Designing a minibinder against a ribosomal subunit interface protein

Our target is the ribosomal subunit interface protein from the DPANN group.

Target sequence: MEPIQIIGMDKIENDVDRETVNKIVNIYYEKIQRSLKNITNVTLHVKSHSKGGKAKKWDLRVKVIAPTKVFEAQESDWELARTLHRVFKNIEREIEHYFKD

Starting binder: DALAEYRRVIERIEDRYGDEREEARRLFRNALALVFAASDDDEGDRYLDEVVERLAASDSDELIEELGERAPGVLEAAVEIAEDLEEDLLRQ

In silico complex, binder last:
Amino acid sequence: MEPIQIIGMDKIENDVDRETVNKIVNIYYEKIQRSLKNITNVTLHVKSHSKGGKAKKWDLRVKVIAPTKVFEAQESDWELARTLHRVFKNIEREIEHYFKD
Amino acid sequence: DALAEYRRVIERIEDRYGDEREEARRLFRNALALVFAASDDDEGDRYLDEVVERLAASDSDELIEELGERAPGVLEAAVEIAEDLEEDLLRQ
Repeated sequence: MEPIQIIGMDKIENDVDRETVNKIVNIYYEKIQRSLKNITNVTLHVKSHSKGGKAKKWDLRVKVIAPTKVFEAQESDWELARTLHRVFKNIEREIEHYFKD
Repeated sequence: DALAEYRRVIERIEDRYGDEREEARRLFRNALALVFAASDDDEGDRYLDEVVERLAASDSDELIEELGERAPGVLEAAVEIAEDLEEDLLRQ
């Protein structure tokens, strides 16, 4: 099983956006791995929803599987980089909360 | 000067791709997202939201100048990342 999986990358047509997604996911994987201090799998699901066939809304889901806990977050927005930032920040907050309890 | 480097990167993209003003703004937004992904600074959420909103408006130059004054380290890091993304774009 690969530690990082990105499903739906083909929904992202812009080359700069695809490269950005790859870089951001790898950065967050390293941060998540450090905070969980365990073998971790990170999956990003990329979906887009066309409304009337003109504008796209991004629907991003992140799932982090650790030995004893699964963390999940979902965000939707019209701007891909902002959606990606938000969904991973939510995951980090869930992890932080988990350890403070 | 990080502002001068940002403008230079934007101009190169615009020259290469024609009407790429929007792609240049996309490049910078993506670079900022990467800066904030690499940091633990919660203030980054606010700056990213502000940048997205203001870059969609016509006052993006004022925003970039403001970032250079308020958070020069963030702007410098974003320019560096934008150059890396630009290199990947040109390689295709």

Every structure and effect on binding here is a computed estimate, presumably reasonable, but never measured.

1. We begin on the binder's second helix with R29N and L34E. R29 forms a salt bridge with target E79, while L34 rests against target T20, K23 and I24. Predicted effect on affinity: detrimental. No reliable binding arrangement emerges, perhaps because a charge is costly to bury where leucine sat. The starting design remains our parent sequence.

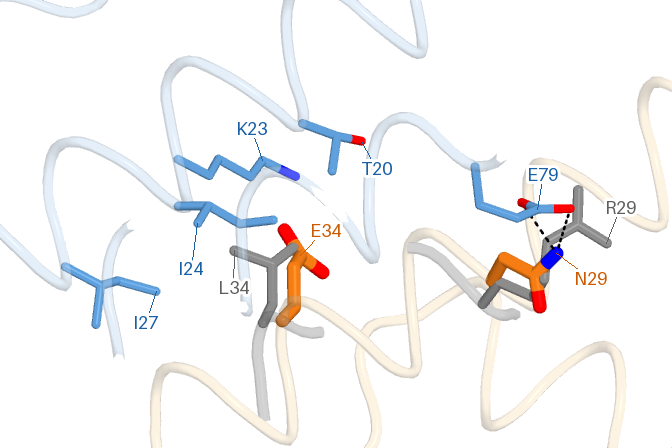
L34E and R29N near target T20, K23, I24 and E79, with old side chains gray, new ones orange and target residues blue. Here and below, any dashes link polar atoms that lie close in one sampled model; the text follows the consensus of the predictions, so the two can differ.

2. Next come L48Y and E53D in helix 3, with D88S in helix 5. L48 touches target H85, E53 pairs with target R82, and D88 lies near target E19. Summary of the prediction: an improvement, giving a new parent sequence. Y48 reaches both target R82 and H85, D53 keeps the salt bridge, and S88 hydrogen-bonds to target E19. Broader packing and relief of charge repulsion may both contribute.

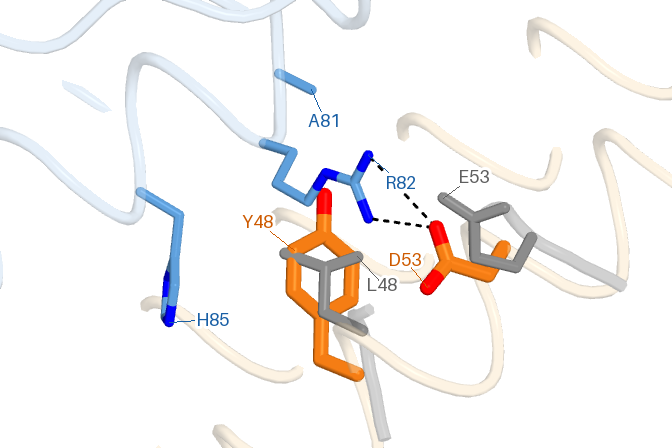
L48Y and E53D beside target A81, R82 and H85.

3. Back in helix 2, we have L27K and A33G. L27 leans on target V16, and A33 grazes target I24 and A81. The pair weakens predicted binding. The new residues keep those contacts, but binder N30 leaves target V16. Glycine may loosen the helix, and lysine may suit a hydrophobic neighbor poorly.

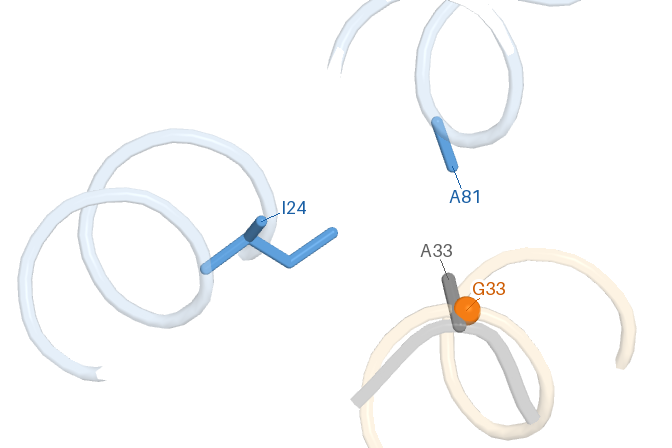
A33G opposite target I24 and A81.

4. Now consider R26Q and Y48Q. R26, in helix 2, touches target N14 and pairs with target D17; Y48 lies against target R82 and H85. The expected consequence is that binding worsens. The glutamines hydrogen-bond to target D17 and H85, respectively, probably a poor exchange for a salt bridge and a broad aromatic surface.

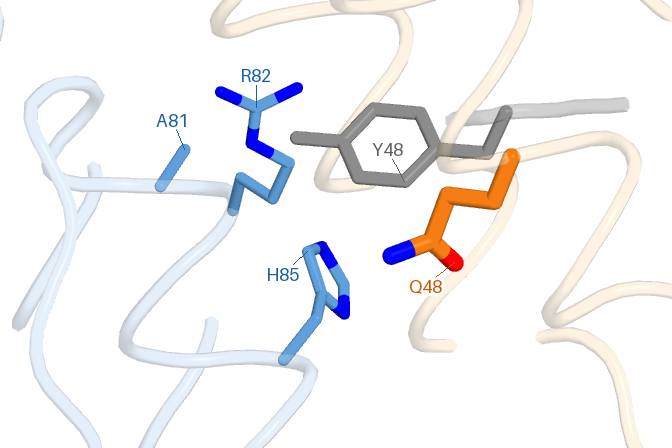
Y48Q with target A81, R82 and H85.

5. This variant combines R29G and A37I in helix 2. R29 pairs with target E79; A37 nestles against target I27 and Y28, with a backbone hydrogen bond to target K31. Effect on affinity: essentially none expected, so the parent sequence stays. G29 makes no lasting contact, while I37 meets target I24, Y28 and H85. The new packing may offset the lost polar contacts.

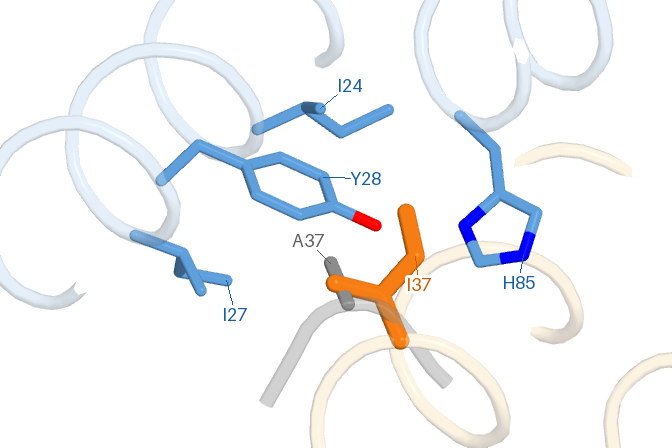
A37I among target I24, I27, Y28 and H85.

6. Take the loop mutations S39I and D40A, together with D53E. S39 and D40 hold target K31 through a backbone hydrogen bond and a salt bridge, respectively, and D53 pairs with target R82. In summary, a predicted setback. E53 preserves its bridge, but both loop interactions disappear, making the loop the likelier cause.

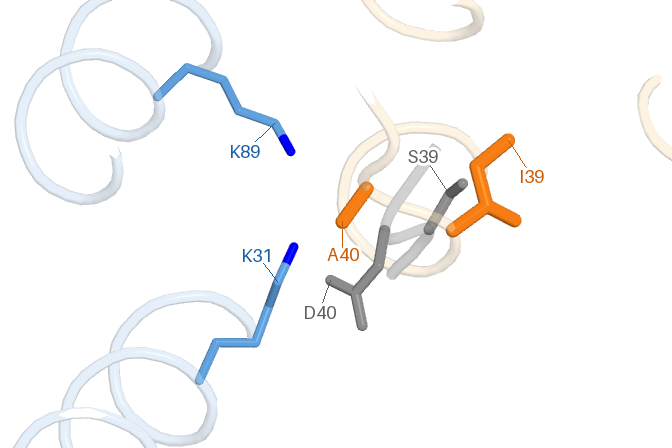
D40A and S39I near target K31 and K89.

7. We turn to R21G, in a loop, and R46A, in helix 3. Neither arginine has a persistent partner on the target. These mutations greatly improve predicted binding and enter the parent sequence. Neither replacement engages the target, so contacts don't explain the gain. A more comfortable turn or reduced positive charge might.

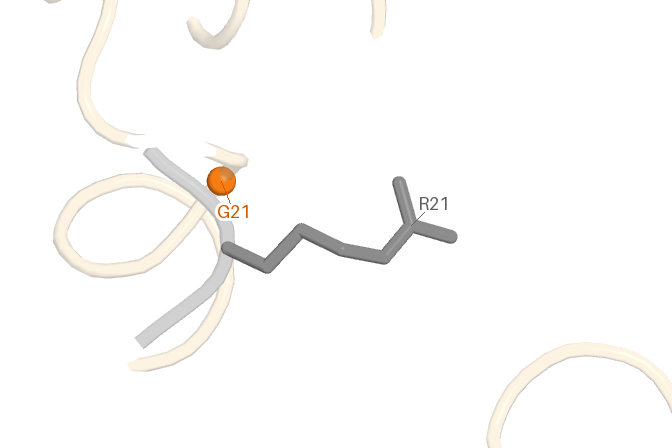
R21G, with no target residue near enough to show.

8. Next are R26W and A37D. R26 touches target N14 and V16 and pairs with target D17; A37 fits against target I24, I27 and Y28. Here the computed consequence is that binding worsens sharply. The complex has no dependable geometry. Plausibly, tryptophan forfeits the salt bridge while aspartate brings charge into a hydrophobic patch.

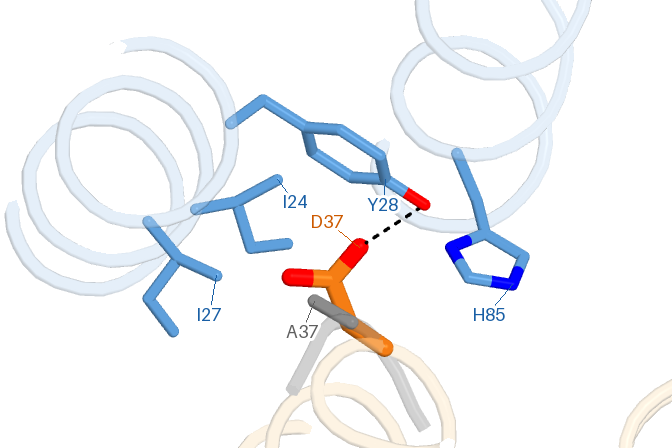
A37D with target I24, I27, Y28 and H85.

9. E23W and A33Y put aromatic rings on helix 2. E23 only brushes target N14 and V16, as A33 does target I24 and A81. Modelled effect on affinity: detrimental. W23 settles against target V16, and Y33 against target A81, R82 and H85. However, binder A37 loses target I24 and binder Y48 loses target R82, suggesting that the added bulk displaces existing packing.

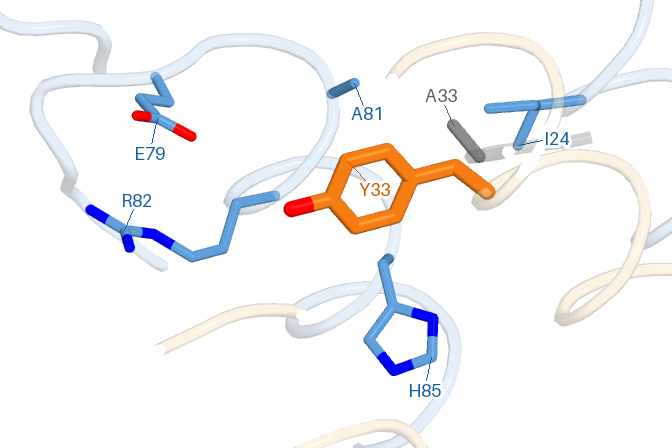
A33Y beside target I24, A81, R82 and H85.

10. What about A33E with A37R? A33 sits at the edge of target I24 and A81, and A37 faces target I24, I27 and Y28. The prediction amounts to a major setback. The binder cannot be placed with confidence; presumably these largely nonpolar surroundings accommodate long, charged side chains badly.

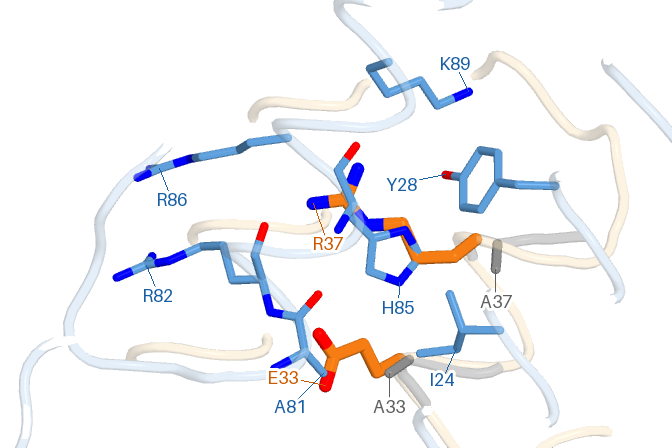
A37R and A33E, overlaid on the parent's pose, near target I24, Y28, A81 and H85.

11. Now we pair R29P with L85M in helix 5. R29 skims target E79, and L85 rests on target K23. This combination is expected to weaken binding. M85 spreads across target V16, E19, T20 and K23, but P29 has no stable partner, and binder R26, L27 and A37 all lose packing. Proline, lacking a backbone hydrogen-bond donor, may distort helix 2.

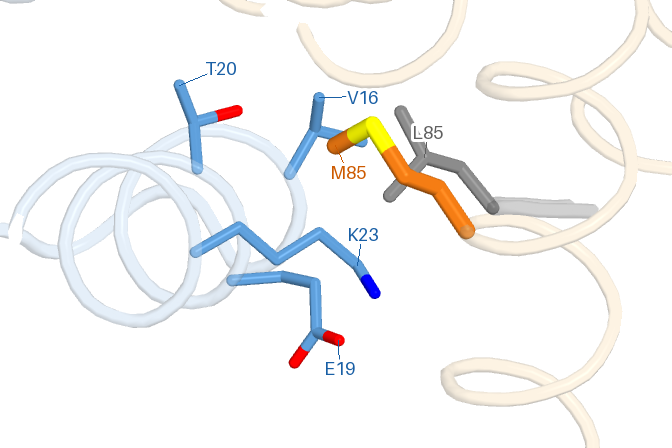
L85M alongside target V16, E19, T20 and K23.

12. Consider L34I with the loop mutation S58G. L34 currently contacts target K23 and I24, while S58 has no regular contact. As for the predicted consequence, binding improves, and both mutations join the parent sequence. I34 keeps those neighbors and adds target T20; G58 stays uninvolved. Isoleucine's branching may fit this surface better, although the loop could also contribute.

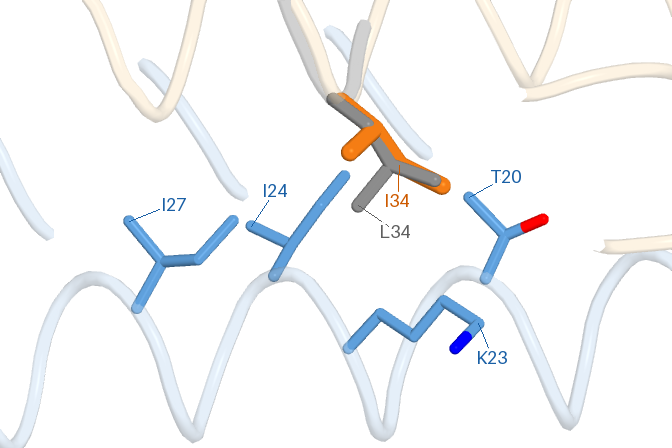
L34I against target T20, K23, I24 and I27.

13. In helix 3, we have D49Q and D53K. D49 forms a salt bridge with target R86 and a backbone hydrogen bond with target R82, which also pairs with D53. Expected effect on affinity: strongly detrimental. Q49 merely rests against target R86, and K53 hardly reaches target R82. These arginines appear to need acidic partners.

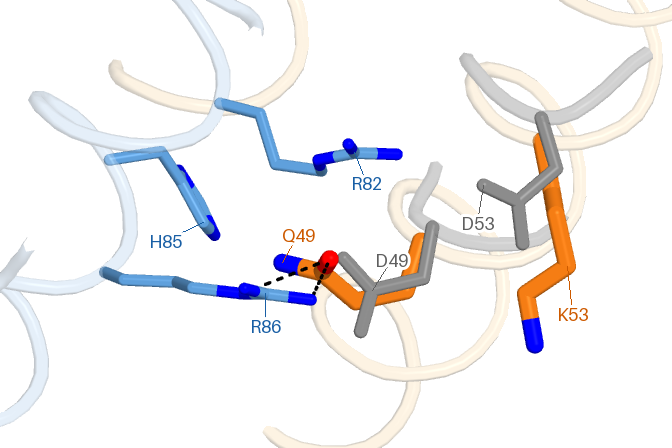
D49Q and D53K facing target R82, H85 and R86.

14. This variant carries N30S in helix 2 and L89R in helix 5. N30 touches target V16 and T20 and hydrogen-bonds to target D17; L89 covers target D15 and V16. Summary for the pair: a large computed setback. S30 bonds to target T20 instead, and R89 pairs with target D15. Both give up target V16, which the new polar contacts seemingly cannot repay.

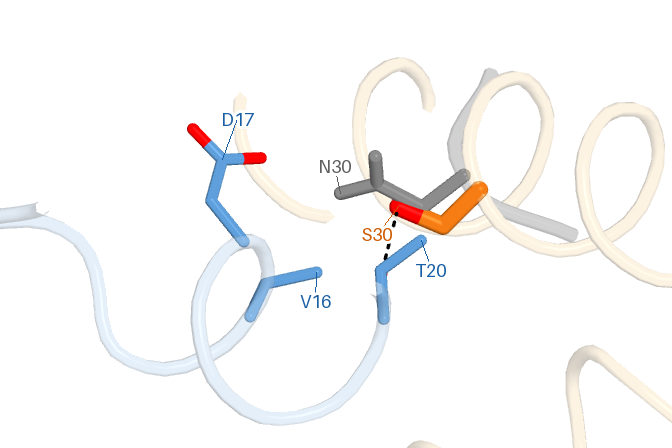
N30S near target V16, D17 and T20.

15. Next, E23I and A33V. E23 lightly touches target N14 and V16, and A33 just reaches target I24 and A81. The mutations weaken modelled binding. I23 finds no consistent partner. V33 presses against target I24, A81 and H85, but binder A37 loses target I24 and I27, and binder D40 loses its bridge to target K31. Even valine may crowd this spot.

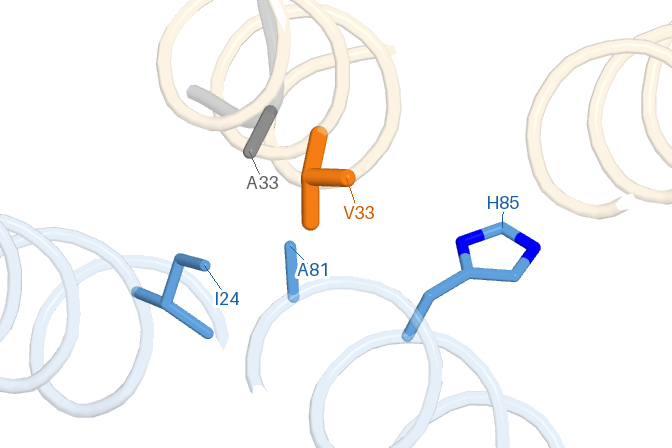
A33V with target I24, A81 and H85.

16. E23Q, N30M and A37P all fall in helix 2. E23 grazes target N14 and V16, N30 bonds to target D17, and A37 sits against target I24, I27 and Y28. The consequence in this prediction is much worse binding. No convincing complex forms, possibly because methionine cannot reproduce asparagine's hydrogen bond and proline disturbs the helical backbone.

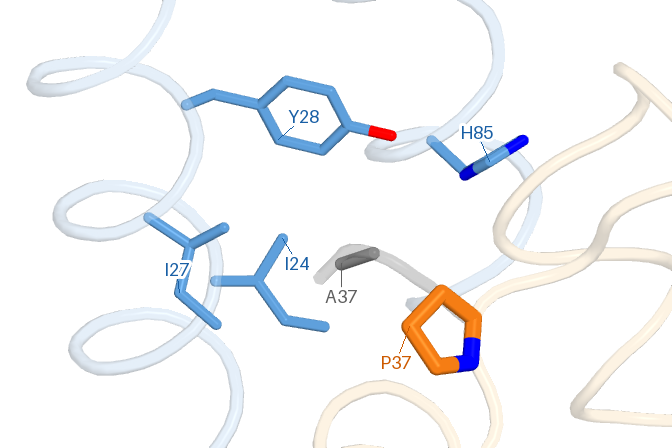
A37P, superimposed on the parent's pose, beside target I24, I27, Y28 and H85.

17. E23D and L85V each shorten a side chain. E23 is marginally in contact with target N14 and V16, and L85 lies along target E19 and K23. Predicted effect on affinity: severely detrimental. D23 still brushes target N14 and V85 keeps its partners, though binder A37 loses target I27 and binder D49 its hydrogen bond to target R82. These shifts don't readily explain so large a drop.

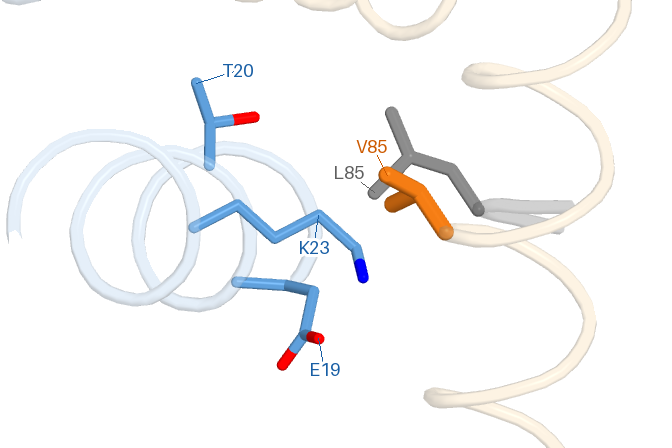
L85V next to target E19, T20 and K23.

18. Now take N30F and A38K, both in helix 2. N30 engages target V16, D17 and T20, while A38 skims target I27 and K31. In sum, we expect a large setback. F30 extends to target I24, L80 and A81, and K38 meets target I27. Yet the hydrogen bond to target D17 is gone, and binder I34 and A37 lose some existing contacts, suggesting a disrupted fit.

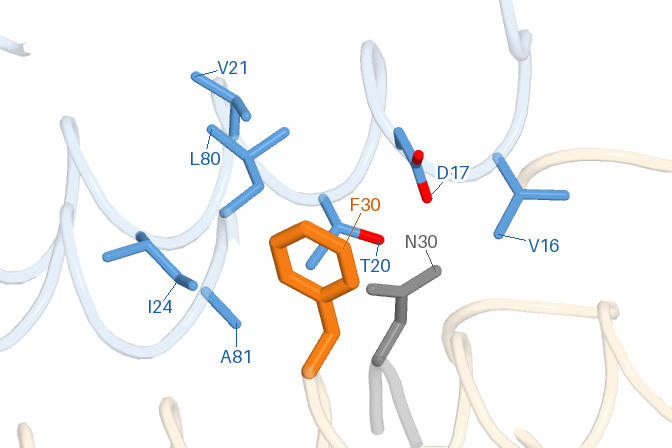
N30F amid target D17, T20, I24, L80 and A81.

19. Here we combine R26Q, R29K and N30D. R26 and N30 both hold target D17, and R29 scarcely reaches target E79. Together, these mutations greatly weaken predicted binding. K29 gains a salt bridge to target E79 and D30 hydrogen-bonds to target T20. But target D17 now has neutral Q26 for a partner and negative D30 nearby, a likely electrostatic penalty.

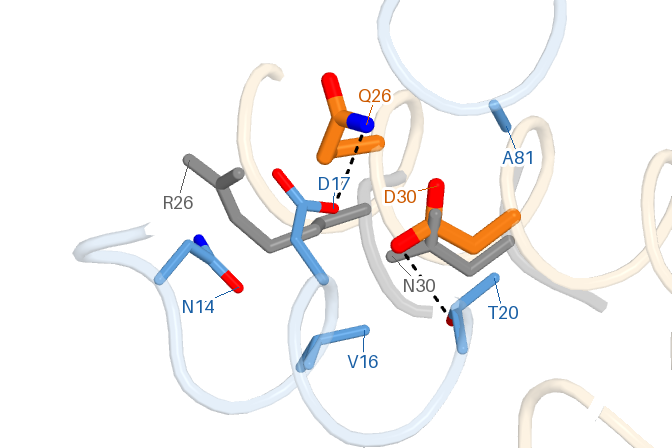
N30D and R26Q around target N14, V16, D17 and T20.

Our best design is therefore variant 12, carrying R21G, L34I, R46A, L48Y, E53D, S58G and D88S. Its interface is modelled confidently, and it is predicted to bind far better than the start.

Final sequence: DALAEYRRVIERIEDRYGDEGEEARRLFRNALAIVFAASDDDEGDAYYDEVVDRLAAGDSDELIEELGERAPGVLEAAVEIAEDLEESLLRQ

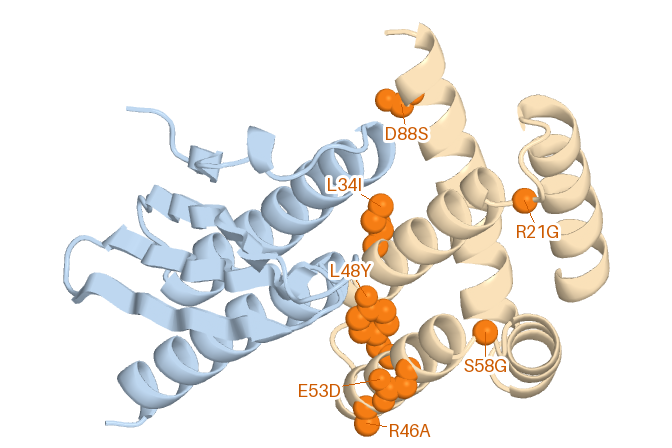
The final complex, with the target pale blue, the binder pale orange and side chains that differ from the start as orange spheres.

So what does this target want? Because the mutations come in groups, individual preferences are inferences. On binder helix 2, the predictions favor arginine at 26 and asparagine at 30 to hold target D17, leucine at 27 against target V16, and isoleucine at 34 against target T20, K23 and I24. Alanine suits binder positions 33 and 37, although isoleucine appears tolerable at 37.

Across the binder's following loop and helix 3, they favor acids: D40, D45, D49 and D53 meet target K31, K89, R86 and R82, respectively. Binder S39 adds a backbone hydrogen bond, while aromatic Y48 and nonpolar V52 supply packing. Helix 5 does best with leucines at 85 and 89 and a neutral serine at 88. Away from the interface, binder G21 and A46 are worth keeping together, since they bring the largest predicted gain.

The predictions argue against charges at binder positions 33, 34 and 37, proline in helix 2, and removing the acids that face the target's basic residues. They also discourage extra bulk at binder positions 30 and 33, where new contacts tend to come at the expense of existing ones.